# Antibody Fv variants against a tRNA methyltransferase HD domain

The target is the HD domain of tRNA (cytidine(56)-2'-O)-methyltransferase from Thermoplasma volcanium.

Target sequence: LINHVKSVKELAVAIAKKTNADINLVTAGALLHDIGRTQVQGITHAVVGADILRREGIDDRVVSIVEKHIGAGIQSEEAVKLGLPPDNYVPETIEEMIVAHADNLFAG

Starting Fv, numbered sequentially along each chain: VH: QVQLQESGPGLVKPSQTLSLTCSFSGFSLSEKHETVGWIRQPSGKGLEWLAHITEKGQTAYNPSLKSRLTISKDTSKNQVSLKITSVTAADTAVYFCARLYYGAFAYLSWGQGTLVTVSS VL: DIQMTQSTSSLSASVGDRVTITCRASQSIDNLLNWYQQKPGKAVKLLIYWASTLESGVPSRFSGSGSGTDYTLTISSLQQEDFATYFCQQSYGYPWTFGQGTKLEIK

Structure prediction before any mutation:
């Protein structure tokens, strides 16, 4: 887990440096993206992780990165089939896209 | 401070449409991730999840009843409604509405429930 | 659908007893398991979510444990106000489903 998170952070920051992305948001989002795995292991860890961070008072922009980091994003129609509350979990900001992309490159 | 209250007809005849309203206070369906759901309990039986609706109007339905269920909201009135068409005696139950604790995947705040009896 | 089974429908105990209520899922539910308390004339109360996380304001004598398919709710020292019906509920997959309940009665 720690090695995965470090690898994702290093790649995400490297990508962000080639863009106008906020390096601090990308760094924080990448380091925290899997915190939901303290409670659950499946696809819902993104939503669980976002809730943990929200309750800790973390910047909403970081929370959104964590909530939307799974794969290429999850549309609301697919969310219910996968066990998520109906909502759109598609990355929208460049920081969200960078972290999701970096994580996907290290996923099996 | 969060309160939910169900209201319904009490008695409905078979084949009619059952309409229920959940009125709530202490939160608004204009707020991000807010979700209200409906759960029912037939007498002496367990709880059955029916549906929920988000602040954006997105829904999930119990597939065993989906063809008969419609959940809708009126954000300005702080109300969520449930309709069940073509009712039978099997739809006799206490009906609860409840507020979802979004990241917990759990219903935190529940109404007291309202009994609906389907009888000729 | 994921079926939730509470093998004991009724359980008698005395104040001060340690009580354990079990819940089994028909498939692994990844700790997306909630416990609720229901008393006549009162709103249903959330006790535990994520299998083991205690909801705010719930007394610390309540605890949850388990993983995979097998989950338990424990009341470490039963109090008079704890006599109620307890339901487990999975939120891993739609439709969300409940166990049939375990009624805890005064011995």
């Amino acid at each position: 887990l720690i090695n995965h998170v470090k690898s994702v952070k290093e790649l995400a920051v490297a990508i962000a440096k080639k863009t106008n992305a906020d390096i601090n948001l990308v760094t924080a989002g990448a380091l925290l993206h899997d915190i939901g795995r303290t409670q659950v292991q499946g696809i819902t860890h993104a939503v669980v992780g976002a809730d943990i961070l929200r309750r800790e008072g973390i910047d909403d922009r970081v929370v959104s990165i964590v909530e939307k980091h799974i794969g290429a994003g999850i549309q609301s129609e697919e969310a219910v089939k996968l066990g998520l509350p109906p909502d759109n979990y598609v990355p929208e900001t460049i920081e969200e896209m960078i972290v999701a992309h970096a994580d996907n490159l290290f996923a099996g | 401070q969060v309160q939910l209250q169900e209201s319904g007809p009490g008695l409905v005849k078979p084949s009619q449409t059952l309409s229920l309203t959940c009125s709530f206070s202490g939160f608004s369906l204009s707020e991000k991730h807010e979700t209200v759901g409906w759960i029912r309990q037939p007498s002496g039986k367990g709880l059955e999840w029916l549906a929920h609706i988000t602040e954006k109007g997105q829904t999930a339905y119990n597939p065993s009843l989906k063809s008969r269920l419609t959940i809708s909201k009126d954000t300005s009135k702080n109300q969520v409604s449930l309709k069940i068409t073509s009712v039978t005696a099997a739809d006799t139950a206490v009906y609860f509405c409840a507020r979802l604790y979004y990241g917990a995947f759990a219903y935190l705040s529940w109404g007291q429930g309202t009994l609906v009896t389907v009888s000729s | 659908d994921i079926q939730m089974t509470q093998s004991t429908s009724s359980l008698s105990a005395s104040v001060g007893d340690r009580v354990t209520i079990t819940c089994r899922a028909s498939q692994s539910i990844d700790n997306l398991l909630n416990w609720y308390q229901q008393k006549p004339g009162k709103a249903v109360k959330l006790l535990i979510y994520w299998a083991s996380t205690l909801e705010s304001g719930v007394p610390s004598r309540f605890s949850g444990s388990g993983s995979g398919t097998d989950y338990t709710l424990t009341i470490s020292s039963l109090q008079q106000e704890d006599f109620a019906t307890y339901f487990c509920q999975q939120s891993y997959g739609y439709p969300w489903t409940f166990g049939q309940g375990t009624k805890l009665e005064i011995k």

All structures and binding changes described here are computed predictions, not laboratory measurements.

1. The first variant combines heavy-chain Y101N+F105I with light-chain L32W. In the parent sequence, heavy-chain Y101 hydrogen-bonds to target R55, heavy-chain F105 rests against target T44, V47, V48 and P85, and light-chain L32 touches target V40 and T44. The combination is computed to be strongly unfavorable and is dropped. No reliable binding orientation emerges, so the new contacts are unknown and no single substitution can be blamed.

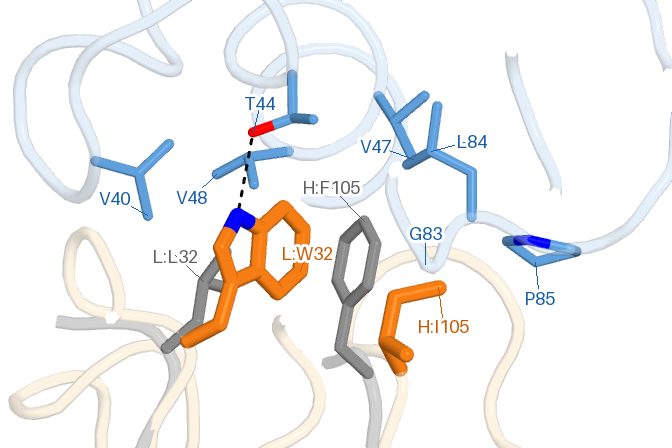
Heavy-chain F105I and light-chain L32W near target V40, T44, V47, V48 and P85, with old side chains gray, new ones orange and target residues blue. Only one of the repeated predictions is pictured each time, with dashes for its possible hydrogen bonds; only those that persist from model to model count as bonds in the text.

2. Heavy-chain T35Y is paired with light-chain W50R. The threonine, in CDR-H1, has no consistent target contact, while the CDR-L2 tryptophan lies against target Q39, V48 and I52. This pair is computed to be favorable and enters the parent sequence. Heavy-chain Y35 reaches target P85, and light-chain R50 touches target V48, hydrogen-bonds to Q39 and forms a salt bridge with D51. Either substitution could account for the gain, which comes despite lost hydrogen bonds to target R55 and Y89.

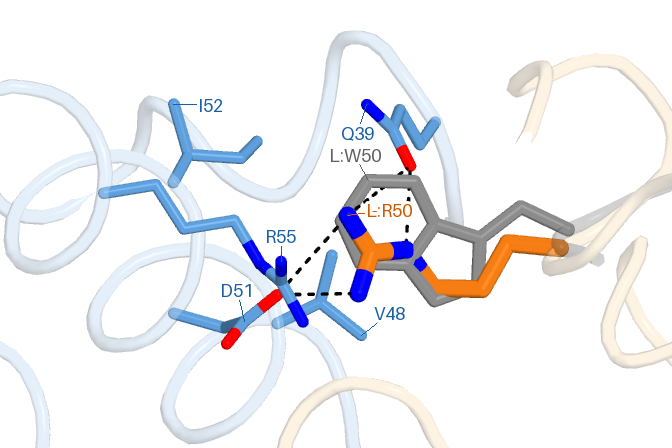
Light-chain W50R beside target Q39, V48, D51, I52 and R55.

3. Heavy-chain Y101R replaces a CDR-H3 tyrosine that now only grazes target D51, R54 and R55. The substitution is computed to be favorable and is carried forward. The arginine forms a salt bridge with target D51 and lies against R55. Pairing with the carboxylate apparently outweighs the cost of bringing two positive charges close together.

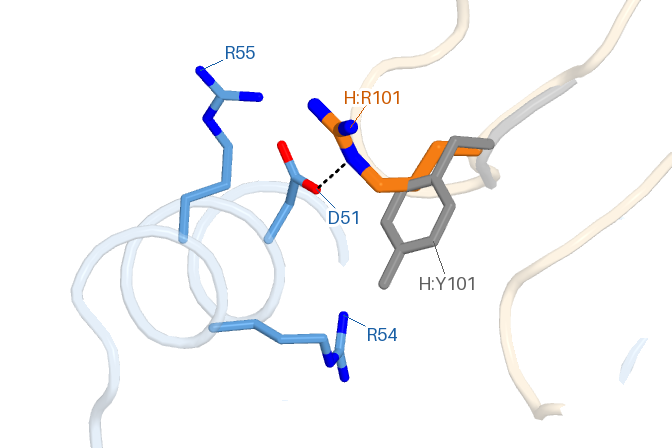
Heavy-chain Y101R with target D51, R54 and R55.

4. Light-chain D30L alters a CDR-L1 aspartate that contacts target V40 and Q41 and hydrogen-bonds to the backbone of Q41 and G42. The result is computed to be strongly unfavorable, so the aspartate stays. Leucine retains only the contact with target Q41. Its side chain cannot accept hydrogen bonds, which probably costs the light chain its hold on this target loop.

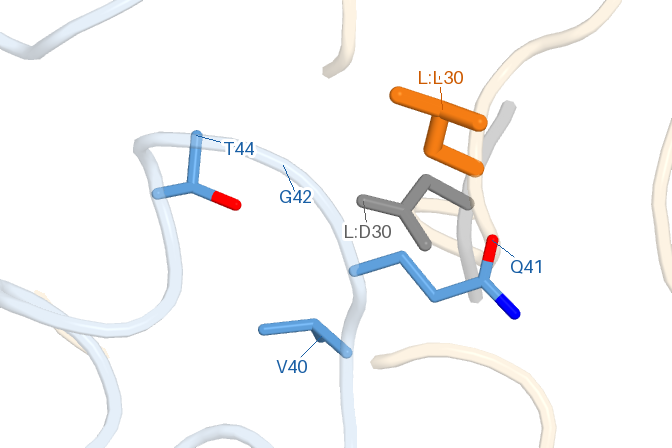
Light-chain D30L next to target V40, Q41, G42 and T44.

5. Heavy-chain H33Q+F105I changes a histidine that touches and hydrogen-bonds to target R54, along with the phenylalanine over target T44, V47, V48 and P85. Computed to be strongly unfavorable, the variant is set aside. The glutamine hydrogen-bonds to target R54 and E67, but the isoleucine reaches only target T44 and V47. Poorer coverage of the nonpolar patch is a likely cause, although the two effects are not separated.

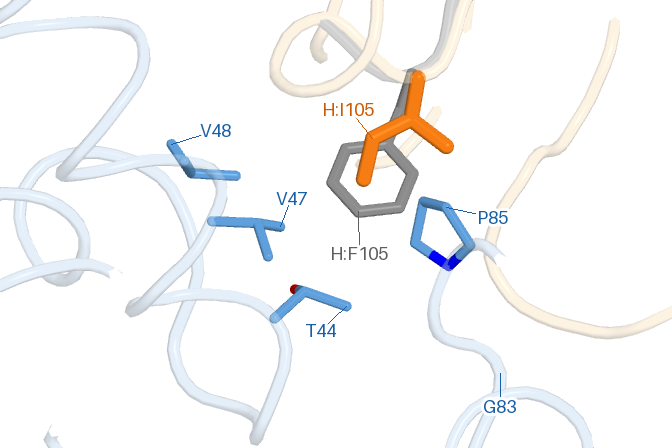
Heavy-chain F105I among target T44, V47, V48, G83 and P85.

6. Heavy-chain E55D accompanies light-chain Y49L+R50K. The glutamate sits near the like charge of target D87, the framework tyrosine brushes target D51 and R55, and the arginine engages target Q39, V48 and D51. Together the substitutions are computed to be unfavorable, and none is kept. The new aspartate and leucine make no consistent contact, while the lysine touches target Q39 and V48 without the hydrogen bond or salt bridge. Those losses may outweigh any relief of repulsion at target D87.

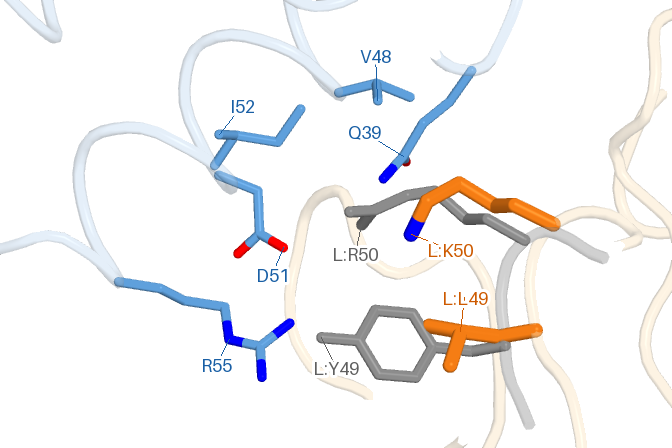
Light-chain Y49L+R50K near target Q39, V48, D51, I52 and R55.

7. Light-chain R50K alone replaces the arginine that hydrogen-bonds to target Q39, touches V48 and pairs with D51. It is computed to be unfavorable, leaving the parent sequence unchanged. Lysine preserves the interactions with target Q39 and V48 but not the salt bridge. Positive charge alone seems insufficient, perhaps because lysine cannot span both polar partners as the broader guanidinium group does.

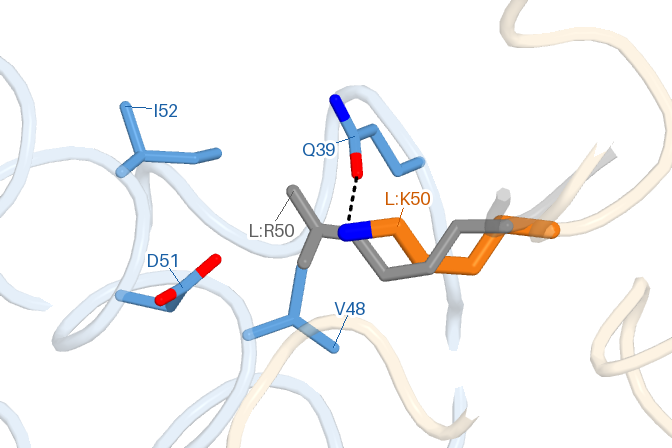
Light-chain R50K with target Q39, V48, D51 and I52.

8. This variant carries heavy-chain H33Y+Y35K and light-chain R50H. In the parent sequence, the histidine bonds to target R54, the tyrosine rests on target P85, and the arginine contacts target Q39, V48 and D51. The set is computed to be strongly unfavorable and is discarded. The new residues still touch target R54, P85 and V48, respectively, but the hydrogen bonds to R54 and Q39 and the salt bridge to D51 disappear from these positions. That combined loss plausibly contributes.

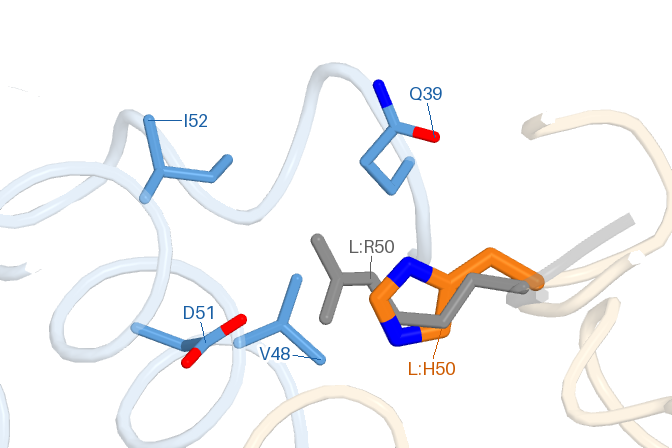
Light-chain R50H beside target Q39, V48, D51 and I52.

9. Light-chain L32G+Y92F changes the leucine against target V40 and T44 and a CDR-L3 tyrosine that skims target G83. The outcome is computed to be strongly unfavorable, and the parent sequence stands. Phenylalanine remains as peripheral as tyrosine, whereas glycine loses the leucine's contacts, and heavy-chain F105 loses target V48. Removing the leucine side chain looks the likelier cause, though it is not tested alone.

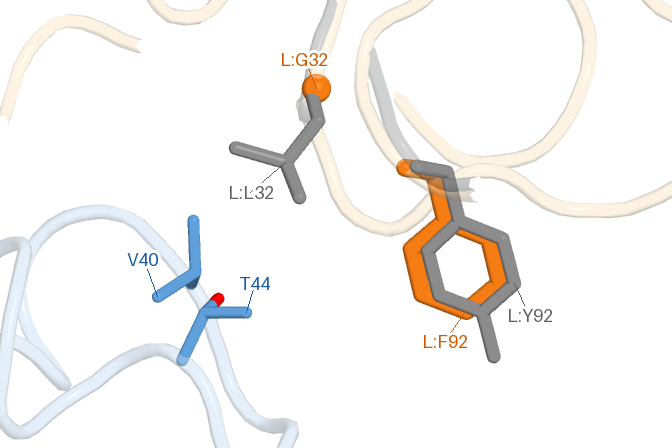
Light-chain L32G+Y92F with target V40 and T44.

10. Heavy-chain T54N replaces a CDR-H2 threonine lying against target P86. Computed to be favorable, it joins the parent sequence. The asparagine hydrogen-bonds to the backbone of target P86, as heavy-chain Y35 now does too, and heavy-chain H33 switches from target R54 to E67. The loop's carbonyl probably benefits from having donors within reach.

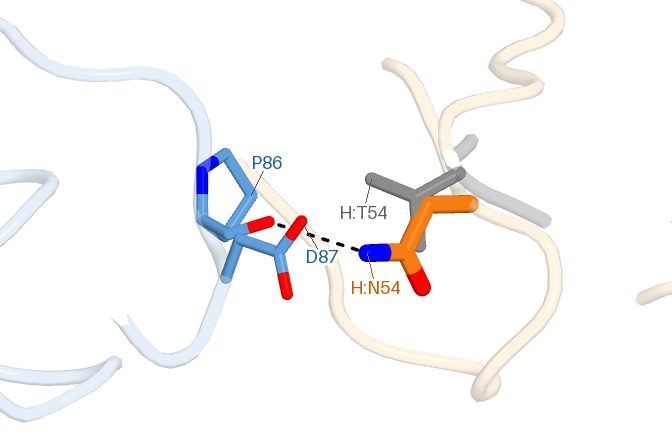
Heavy-chain T54N next to target P86 and D87.

11. Heavy-chain Y35R is combined with light-chain R50S+Y92V. Heavy-chain Y35 covers target P85 and P86 and bonds to the latter's backbone, light-chain R50 engages target Q39, V48 and D51, and light-chain Y92 grazes target G83. This variant is computed to be strongly unfavorable and is not retained. The new arginine keeps the backbone bond and gains a salt bridge with target D87, but gives up the proline packing. The serine and valine make only marginal contact. Lost interactions at heavy-chain 35 and light-chain 50 may outweigh the added charge pairing.

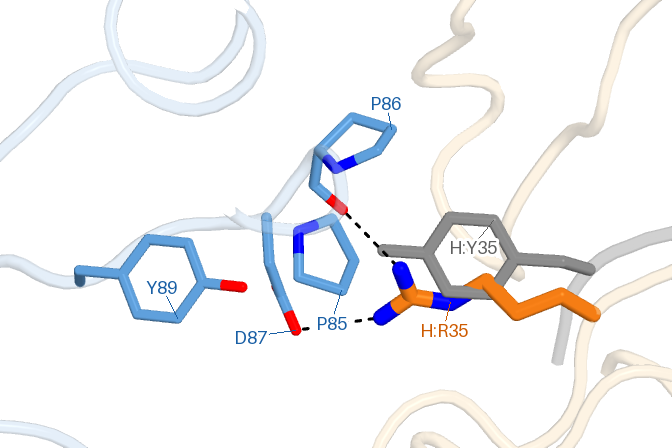
Heavy-chain Y35R near target P85, P86, D87 and Y89.

12. Heavy-chain Q58N+Y102V comes with light-chain R50W. The glutamine touches target S76, P86 and D87. The tyrosine contacts target V47, E67 and P85 and hydrogen-bonds to E67 and Y89, and the arginine engages target Q39, V48 and D51. The combination is computed to be favorable and becomes the parent sequence. Asparagine keeps only target P86 and valine only P85, while the restored tryptophan covers target Q39, V48 and I52. Broader nonpolar packing may help, but several polar interactions vanish, and the contacts do not clearly explain the gain.

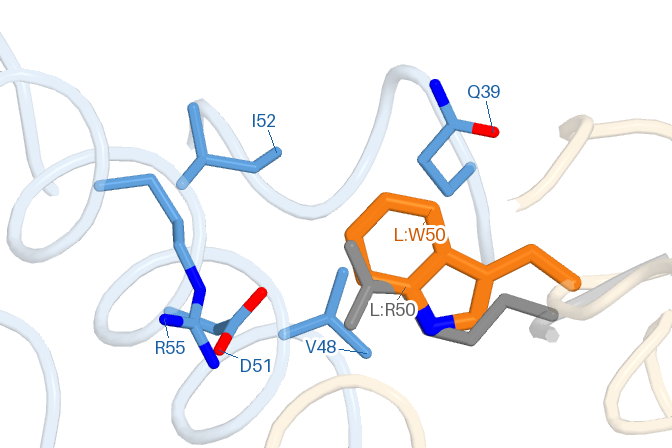
Light-chain R50W beside target Q39, V48, D51, I52 and R55.

13. Heavy-chain A60V+G103F is joined by light-chain D30E. The alanine sits against target V80 and P86, the glycine lies at the edge of target V47, V48 and D51, and the aspartate bonds to the backbone of target Q41 and G42. These substitutions are computed to be strongly unfavorable and are dropped. The complex cannot be modelled with confidence. All three residues grow, so crowding is possible, but there are no contacts to confirm it.

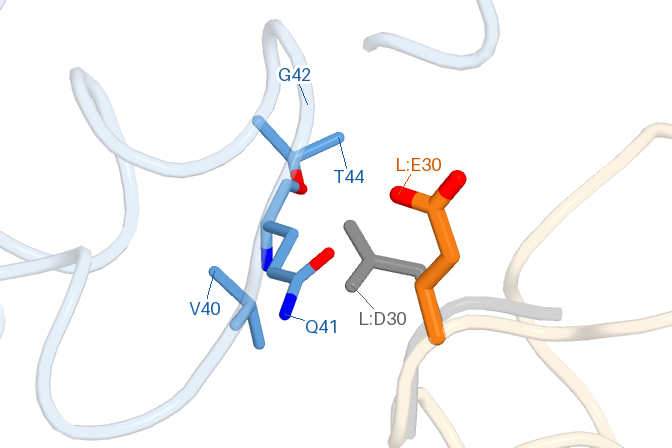
Light-chain D30E with target V40, Q41, G42 and T44.

14. Light-chain D30S puts a small polar residue in place of the aspartate that contacts target V40, Q41 and G42. The change is computed to be unfavorable, and the aspartate is retained. Serine only brushes target V40 and Q41 and makes neither backbone hydrogen bond. As with leucine, the missing carboxylate is the likely reason.

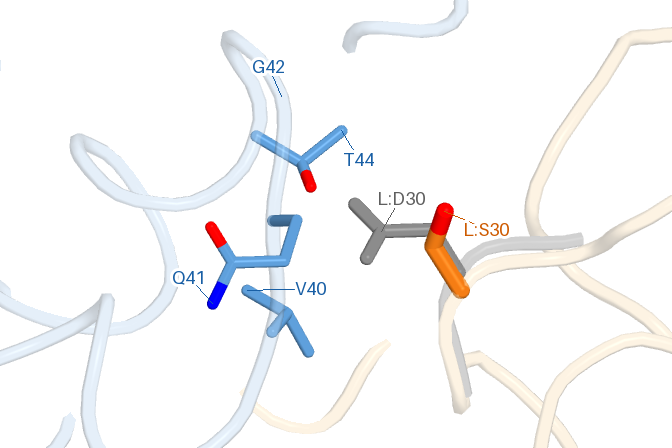
Light-chain D30S next to target V40, Q41, G42 and T44.

15. Light-chain T53R changes a CDR-L2 threonine in marginal contact with target Q39. The effect is computed to be roughly neutral, and the parent sequence stays as it is. The arginine finds no consistent partner, suggesting that this position contributes little to the interface.

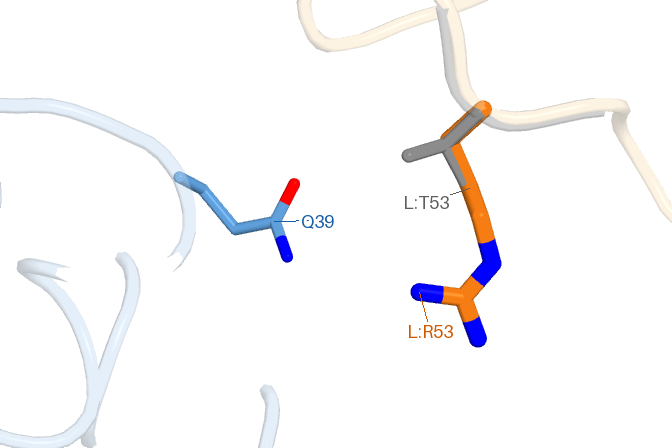
Light-chain T53R and target Q39.

The best design overall is variant 12, with a confidently modelled interface and predicted binding far more favorable than that of the starting Fv. It carries heavy-chain T35Y+T54N+Q58N+Y101R+Y102V, and its light chain matches the starting one.

Final sequence: VH: QVQLQESGPGLVKPSQTLSLTCSFSGFSLSEKHEYVGWIRQPSGKGLEWLAHINEKGNTAYNPSLKSRLTISKDTSKNQVSLKITSVTAADTAVYFCARLRVGAFAYLSWGQGTLVTVSS VL: DIQMTQSTSSLSASVGDRVTITCRASQSIDNLLNWYQQKPGKAVKLLIYWASTLESGVPSRFSGSGSGTDYTLTISSLQQEDFATYFCQQSYGYPWTFGQGTKLEIK

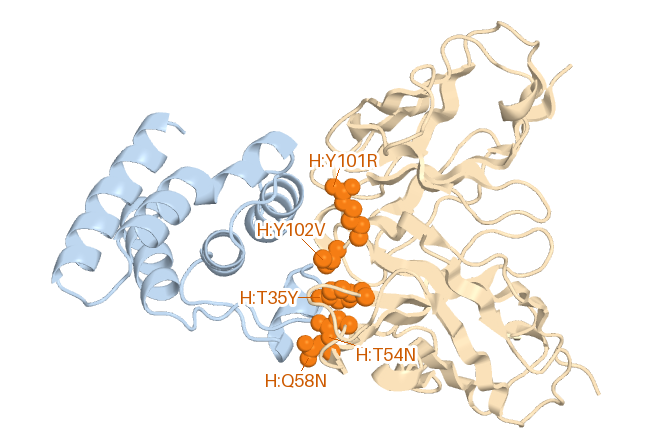
The whole final complex, with the target pale blue, the Fv pale orange and side chains that differ from the start as orange spheres.

Against this target, the predictions favor broad nonpolar coverage of the helix bearing T44, V47, V48 and I52, supplied by aromatic heavy-chain F105 and light-chain W50 together with light-chain L32. Arginine also serves at light-chain 50, where it pairs with target D51. Two short-range polar features are supported by single substitutions near this helix: arginine at heavy-chain 101 for target D51, and aspartate at light-chain 30 for the backbone of target Q41 and G42.

At the target loop containing P85, P86 and D87, the predictions favor packing against the prolines combined with hydrogen-bond donors for the backbone. Asparagine at heavy-chain 54 is favorable on its own, while heavy-chain Y35, N58 and V102 are supported only in combinations. Heavy-chain H52, K56 and A60 and light-chain Y94 also contact this loop, but their individual contributions are untested.

The predictions argue against leucine or serine at light-chain 30, and against lysine in place of arginine at light-chain 50. With less certainty, because the substitutions occur in groups, they also discourage shrinking heavy-chain F105 or light-chain L32, placing histidine or serine at light-chain 50, and exchanging heavy-chain Y35 for a positively charged residue.